Biochemist: The target is a DUF192 domain-containing protein from Gammaproteobacteria.

Target sequence: MTKQLSLLGVLVLFLSSCHINQHRVTINDITFAVELADDDNKRALGLMYRKEMADDDGMLFIFPDSQMRAFWMKNTLIPLDILYFDANKKIVSISENTPPCKNTSSRCPNYPSLKPTKYVLEINAGLSEKYGFKAGDEMIINLK

Starting minibinder: EESAELAALRERLRREYPDGIVYVDDDGRPLPPSAEPRNGQPYVPIDKLTPEQLEQVMALLEQ

In silico complex, binder last:
């Protein structure tokens, strides 16, 4: 009796805590659990040094204003799709399948937004094509 | 006059900035070609540089 209740209670609490404590973004009914990069230090670090990321995970970068912005993959060990969003949370451009760029003596390539950008979503490479994300699609942000 | 001179400067800048963009700081001041941008670094396309930004870039390149 106590053994069964303890196992069920621990499992339920663990699952509930994981769901409640995650920020989420949704594009076209596809939802990602995201870490937030909403200050200079978090944005500078980004996904650097990460050796893997689940296909339903990502990182949401939030900027204080809308500007033409470029991202790079310096010290980023996994390939990414970089989705750029305007202040209305609509995709303005996507840099698909950006390759890793580890510890080079030269400047890593840049990936410009091509339009003013306030939010950026980084997810595993290939998911934008898989889910058909395109310019004009809207992101819904659910902060927890 | 201004267009021709600015166009000539922009053509020279494509050699220094092969990606066709100039990174800027938070005040809109150009950074040199050797600068390593951070994620989300603001930028200005060469064709959109103001005359003031062009002068600032040229001053950086002559140092």
């Amino acid at each position: 009796m106590t053994k069964q209740l303890s196992l069920l209670g621990v499992l339920v609490l663990f699952l509930s805590s994981c769901h409640i404590n995650q920020h989420r973004v949704t594009i076209n009914d596809i939802t990602f659990a995201v870490e937030l990069a909403d200050d200079d230090n978090k944005r500078a670090l980004g996904l650097m040094y990460r050796k893997e990321m689940a296909d339903d995970d990502g990182m949401l970068f939030i900027f204080p204003d809308s500007q033409m912005r470029a991202f790079w993959m310096k010290n980023t060990l996994i390939p990414l799709d970089i989705l750029y969003f305007d202040a209305n949370k609509k995709i303005v451009s996507i840099s698909e399948n950006t390759p890793p760029c580890k510890n080079t003596s030269s400047r890593c390539p840049n990936y410009p937004s091509l339009k003013p950008t306030k939010y950026v979503l980084e997810i595993n490479a290939g998911l934008s094509e898989k889910y058909g994300f395109k310019a004009g699609d809207e992101m819904i942000i659910n902060l927890k | 006059e201004e267009s021709a001179e600015l166009a000539a400067l922009r053509e020279r800048l494509r050699r220094e900035y092969p990606d066709g963009i100039v990174y800027v700081d938070d005040d809109g001041r150009p950074l040199p070609p050797s600068a390593e941008p951070r994620n989300g670094q603001p930028y200005v396309p060469i064709d959109k540089l103001t005359p003031e930004q062009l002068e600032q870039v040229m001053a950086l390149l002559e140092q």

Structural biologist: All structures and outcomes here are computed predictions, with no experimental check.

Biochemist: What does E1D+Q41A do to the starting binder, our reference?

Structural biologist: There is no appreciable predicted difference, so the reference stays. Binder position 1 has no stable target contact with either residue. Loop position 41 makes a backbone-to-backbone hydrogen bond with target A70, and alanine keeps it, which suggests the glutamine side chain is dispensable.

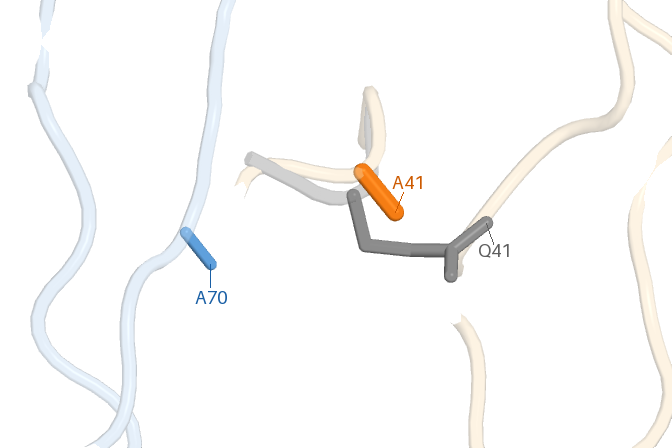
Binder change Q41A beside target A70, with the old side chain in gray, the new one in orange and the target in blue. These views use one predicted model apiece and draw its polar contacts as dashes; the text follows the consensus of the predictions, so the two can differ.

Biochemist: What about N39T, in the same loop?

Structural biologist: It comes out level and is not kept. Binder N39 rests against target F71 and hydrogen bonds to the backbone of W72. Threonine, also small and polar, still meets F71, bonds to W72 and adds contact with target R43. Elsewhere, binder Y23 stops packing against target N110.

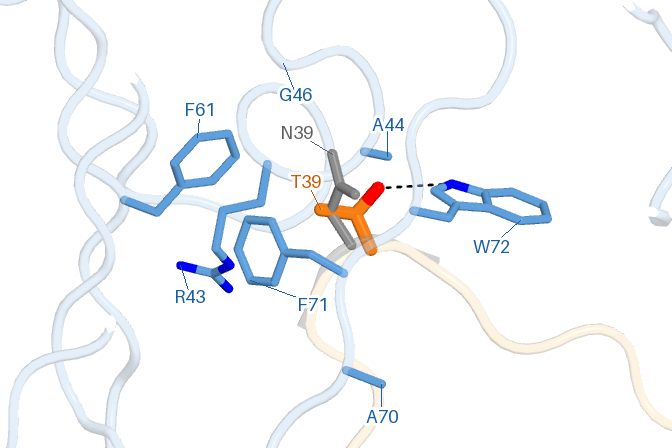
Binder change N39T among target R43, F61, F71 and W72.

Biochemist: How does D19Y+Q41L fare?

Structural biologist: It gives a predicted loss. In the reference, binder loop residue D19 hydrogen bonds to target N110, and Q41 to target A70. The mutant cannot be placed reliably, so its contacts are unknown. Replacing a compact hydrogen bond acceptor with a bulky ring at 19 may hurt, but leucine could also contribute.

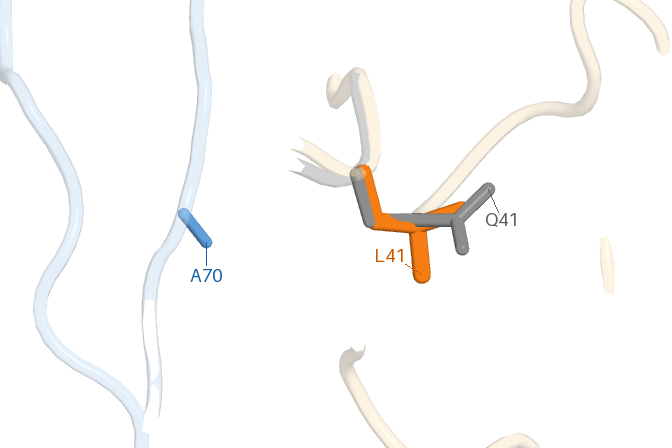
Binder change Q41L next to target A70.

Biochemist: And N39F+G40V?

Structural biologist: A large predicted loss, with no dependable binding arrangement. The backbone of binder G40 normally hydrogen bonds to target R69 and A70, and branched valine may obstruct that close approach. Phenylalanine also lacks the polar group that binder N39 offers target W72. Either change could be responsible.

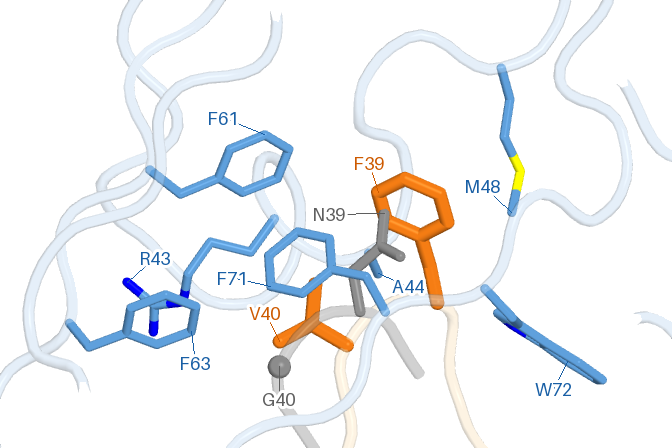
Binder changes N39F+G40V near target F61, F63, F71 and W72.

Biochemist: What happens with A4P?

Structural biologist: The prediction is essentially unchanged, and alanine stays. Position 4 lies in the binder's first helix, without a lasting target contact before or after. Proline often disrupts helices, but may be tolerated this near the start of one.

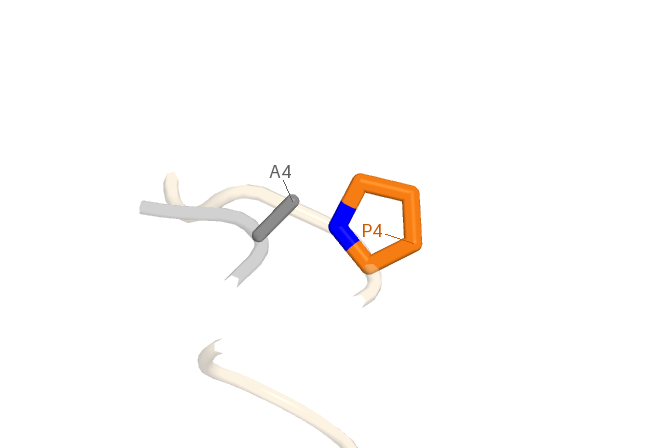
Binder change A4P, with the old binder overlaid on the new pose and no target residue close enough to draw.

Biochemist: What does E36I do?

Structural biologist: It is predicted to be neutral and is not adopted. Binder loop residue E36 lies against target W72 and forms a salt bridge with target K74. Isoleucine keeps only the W72 contact, while binder P45 gains one with target M68. The salt bridge seems either dispensable or compensated for.

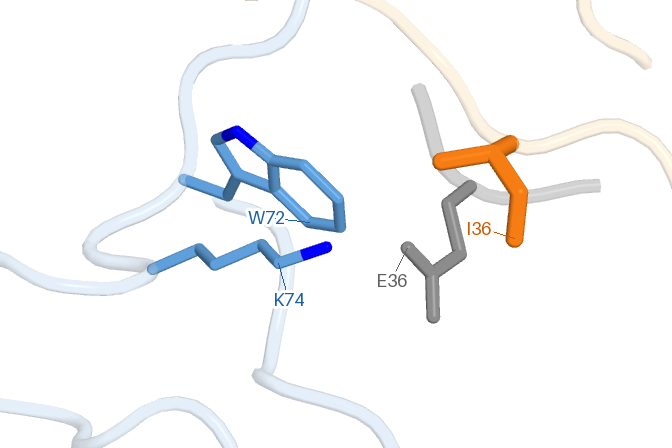
Binder change E36I with target W72 and K74.

Biochemist: How about G40A+Y43H?

Structural biologist: The predicted loss is large, and the mutant's placement is uncertain. Y43, on the binder's second strand, pairs its backbone with target M68, lies against M68, R69, A70 and P112, and hydrogen bonds to the backbone of L114. Shorter histidine may not span that site, and alanine may crowd the backbone bonds at binder position 40. The two effects cannot be separated.

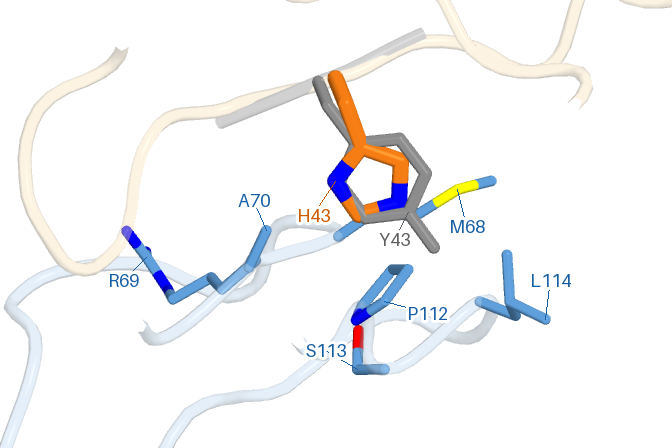
Binder change Y43H among target M68, R69, A70, P112 and L114.

Biochemist: What comes of Y23H+S34D?

Structural biologist: A predicted gain, making this mutant the reference. Y23, on the binder's first strand, touched target A70 and N110 and hydrogen bonded to N110. Histidine keeps the bond without the packing, and binder D19 adds a bond to the backbone of N110. Loop position 34 has no stable contact either way. Perhaps the smaller ring lets D19 settle closer, though this pair alone cannot assign credit.

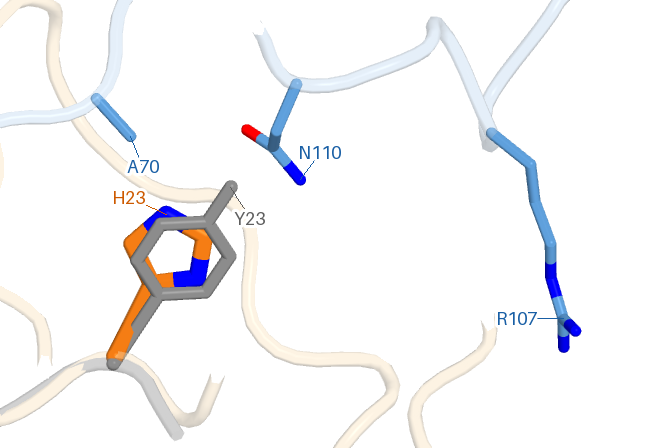
Binder change Y23H near target A70, R107 and N110.

Biochemist: And Q41V+P42N?

Structural biologist: That brings a large predicted loss, with no trustworthy structure to inspect. In the reference, binder Q41 bonds through its backbone to target A70, and P42 leans on target Q67. Losing proline's rigidity could loosen the loop, and valine could alter its shape.

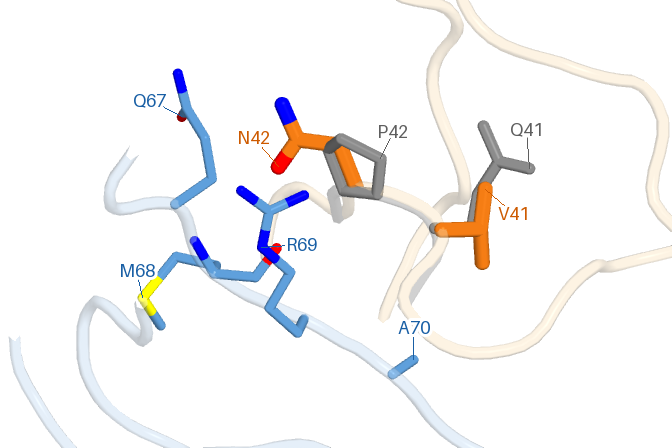
Binder changes Q41V+P42N alongside target Q67, M68, R69 and A70.

Biochemist: What does N39T do on the present reference?

Structural biologist: Again there is neither a predicted gain nor a loss, so N39 remains. Threonine keeps the contact with target F71, adds target R43 and F61, and hydrogen bonds to the backbone of R43 instead of W72. It appears to be an even trade.

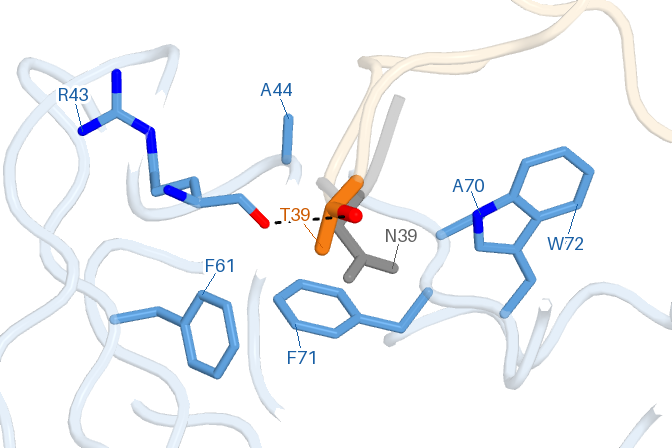
Binder change N39T with target R43, F61, F71 and W72.

Biochemist: What about R38P+N39T?

Structural biologist: The pair yields a predicted gain and becomes the reference. Binder R38 only grazed target A70, whereas proline sits against target A44. T39 packs with target F71 and W72 and keeps the bond to the W72 backbone, while binder P37 loses its W72 contact. Since N39T alone was neutral, proline appears to matter, perhaps by stiffening the loop, though it may need threonine beside it.

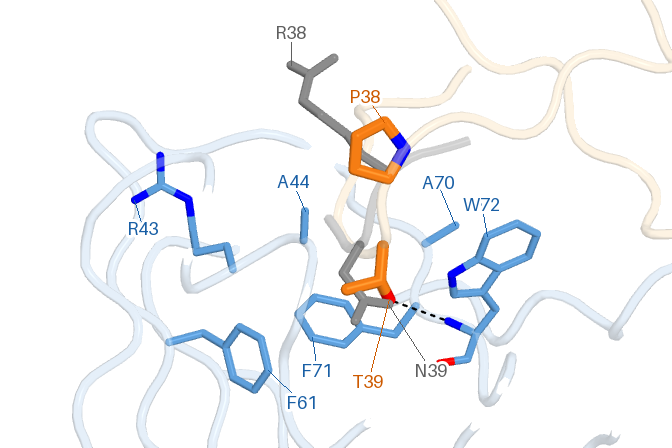
Binder changes R38P+N39T near target A44, A70, F71 and W72.

Biochemist: How does P38Y+P42W compare?

Structural biologist: It shows a large predicted loss. Tyrosine gives up target A44 and merely brushes A70 and W72, while tryptophan still meets target Q67. Binder P37 regains target W72, but T39 stops packing there, and binder D19 loses its packing and backbone bond with target N110. Swapping two prolines for large aromatics may unsettle the wider interface.

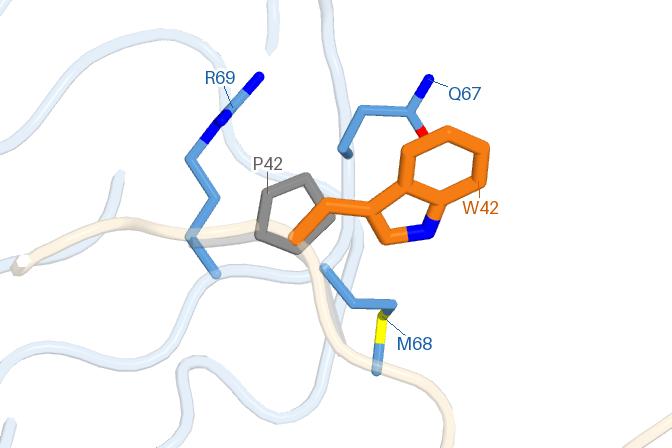
Binder change P42W beside target Q67, M68 and R69.

Biochemist: What if D34S restores the original serine?

Structural biologist: The prediction holds steady, and D34 stays. The aspartate only skims target R107, and serine has no persistent contact. This suggests that Y23H supplied the earlier gain from Y23H+S34D.

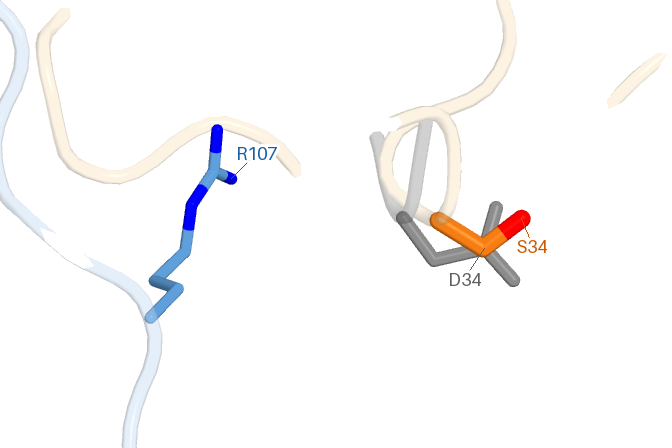
Binder change D34S near target R107.

Biochemist: And V22L?

Structural biologist: This is a predicted gain, and L22 joins the reference. Neither valine nor leucine makes a stable target contact from this spot on the binder's first strand, so the contacts do not explain it. An effect on the binder's own packing is one possibility.

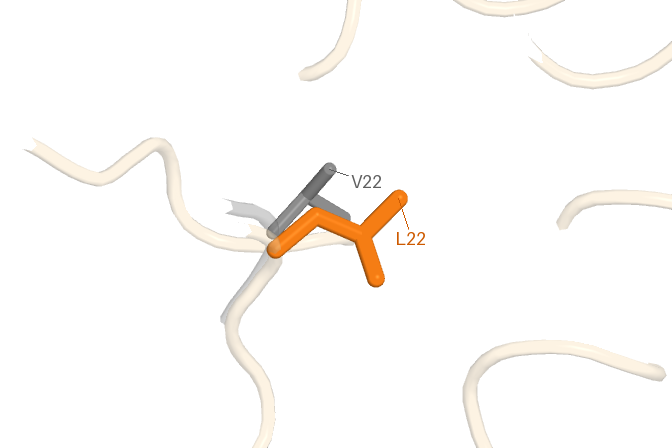
Binder change V22L, with no target residue near enough to show.

Biochemist: What follows from D26N?

Structural biologist: No real predicted difference, so the reference stands. Aspartate and asparagine both just graze target Q67 from this binder loop, suggesting that the charge matters little here.

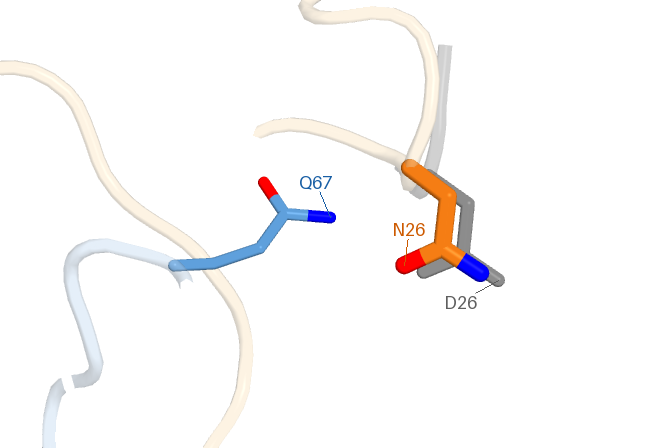
Binder change D26N next to target Q67.

Biochemist: How does T39V+Q41W do?

Structural biologist: The result is a predicted loss. Valine nestles against target F61, F71 and W72, but lacks threonine's hydroxyl, and the bond to the W72 backbone disappears. Tryptophan preserves the backbone bond to target A70, and binder I21 gains contact with target P112. The missing hydrogen bond is a plausible cause, although tryptophan's bulk cannot be excluded.

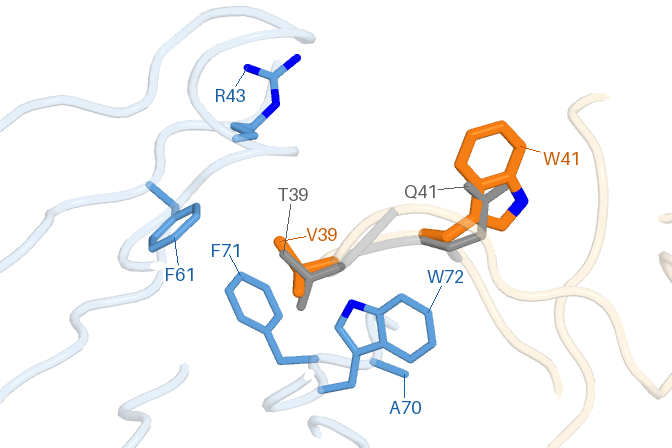
Binder changes T39V+Q41W among target F61, A70, F71 and W72.

Biochemist: What about T39R?

Structural biologist: A large loss is predicted. Arginine hydrogen bonds to target T76 and the backbones of A44, L45 and K74, and lies against G46, M48, F61 and F71. However, threonine's packing and bond with target W72 are both gone. A long, charged side chain probably costs more to bury in this largely hydrophobic pocket than its new bonds repay.

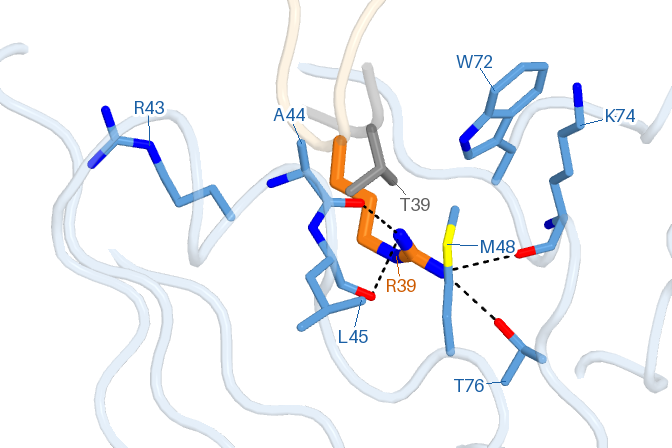
Binder change T39R among target A44, L45, M48, W72, K74 and T76.

Biochemist: And D26Q+P33W?

Structural biologist: That mutant gives a predicted loss and is set aside. Glutamine reaches far enough to hydrogen bond to target Q67, but the backbone bond from binder P33 to target R107 vanishes, and tryptophan finds no lasting contact. Proline may orient that stretch of loop, though neither change appears alone.

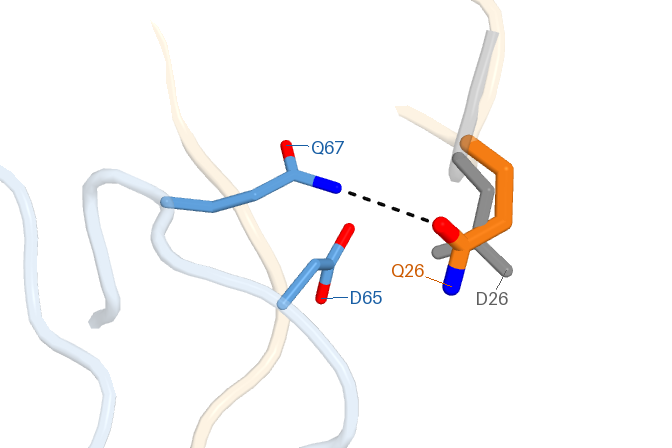
Binder change D26Q with target D65 and Q67.

Biochemist: Which design is best overall?

Structural biologist: The one carrying V22L+Y23H+S34D+R38P+N39T, a large predicted gain over the start with a confidently modelled interface.

Its sequence: EESAELAALRERLRREYPDGILHVDDDGRPLPPDAEPPTGQPYVPIDKLTPEQLEQVMALLEQ

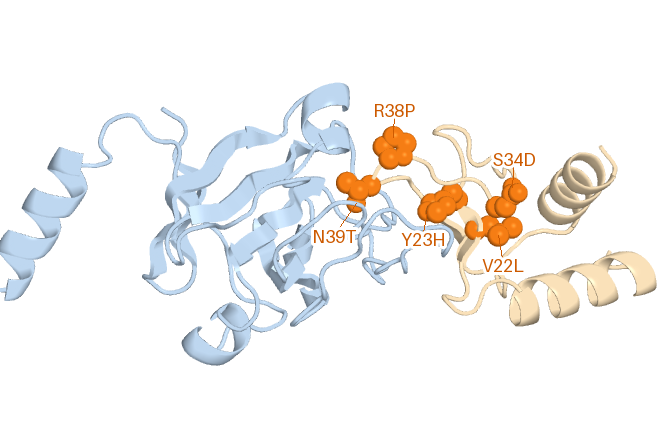
The whole final complex, with the target in pale blue, the binder in pale orange and side chains that differ from the start as orange spheres.

Biochemist: What does this target want from a binder?

Structural biologist: The predictions favor an interface built on binder positions 38 to 43, with the backbones of G40, Q41 and Y43 bonding to target M68 through A70. They favor proline at 38 against target A44, paired with small, polar threonine at 39, which packs with target F71 and W72 and bonds to the W72 backbone. Glycine at 40, proline at 42 and tyrosine at 43 are best retained, although the evidence comes from paired changes.

Around that core, they favor aspartate at 19 and histidine at 23 near target N110, proline at 33 by target R107, and leucine at 22 for reasons the contacts leave open. Binder positions 1, 4, 26, 34 and 36 each tolerate at least one substitute, and 41 accepts alanine.

They disfavor arginine at 39, along with mutants that remove its hydrogen bonding group, add a side chain at 40 or replace the prolines at 33, 38 or 42. Extra contacts alone do not ensure a predicted gain, and preserving the loop's shape and backbone bonds appears to matter more.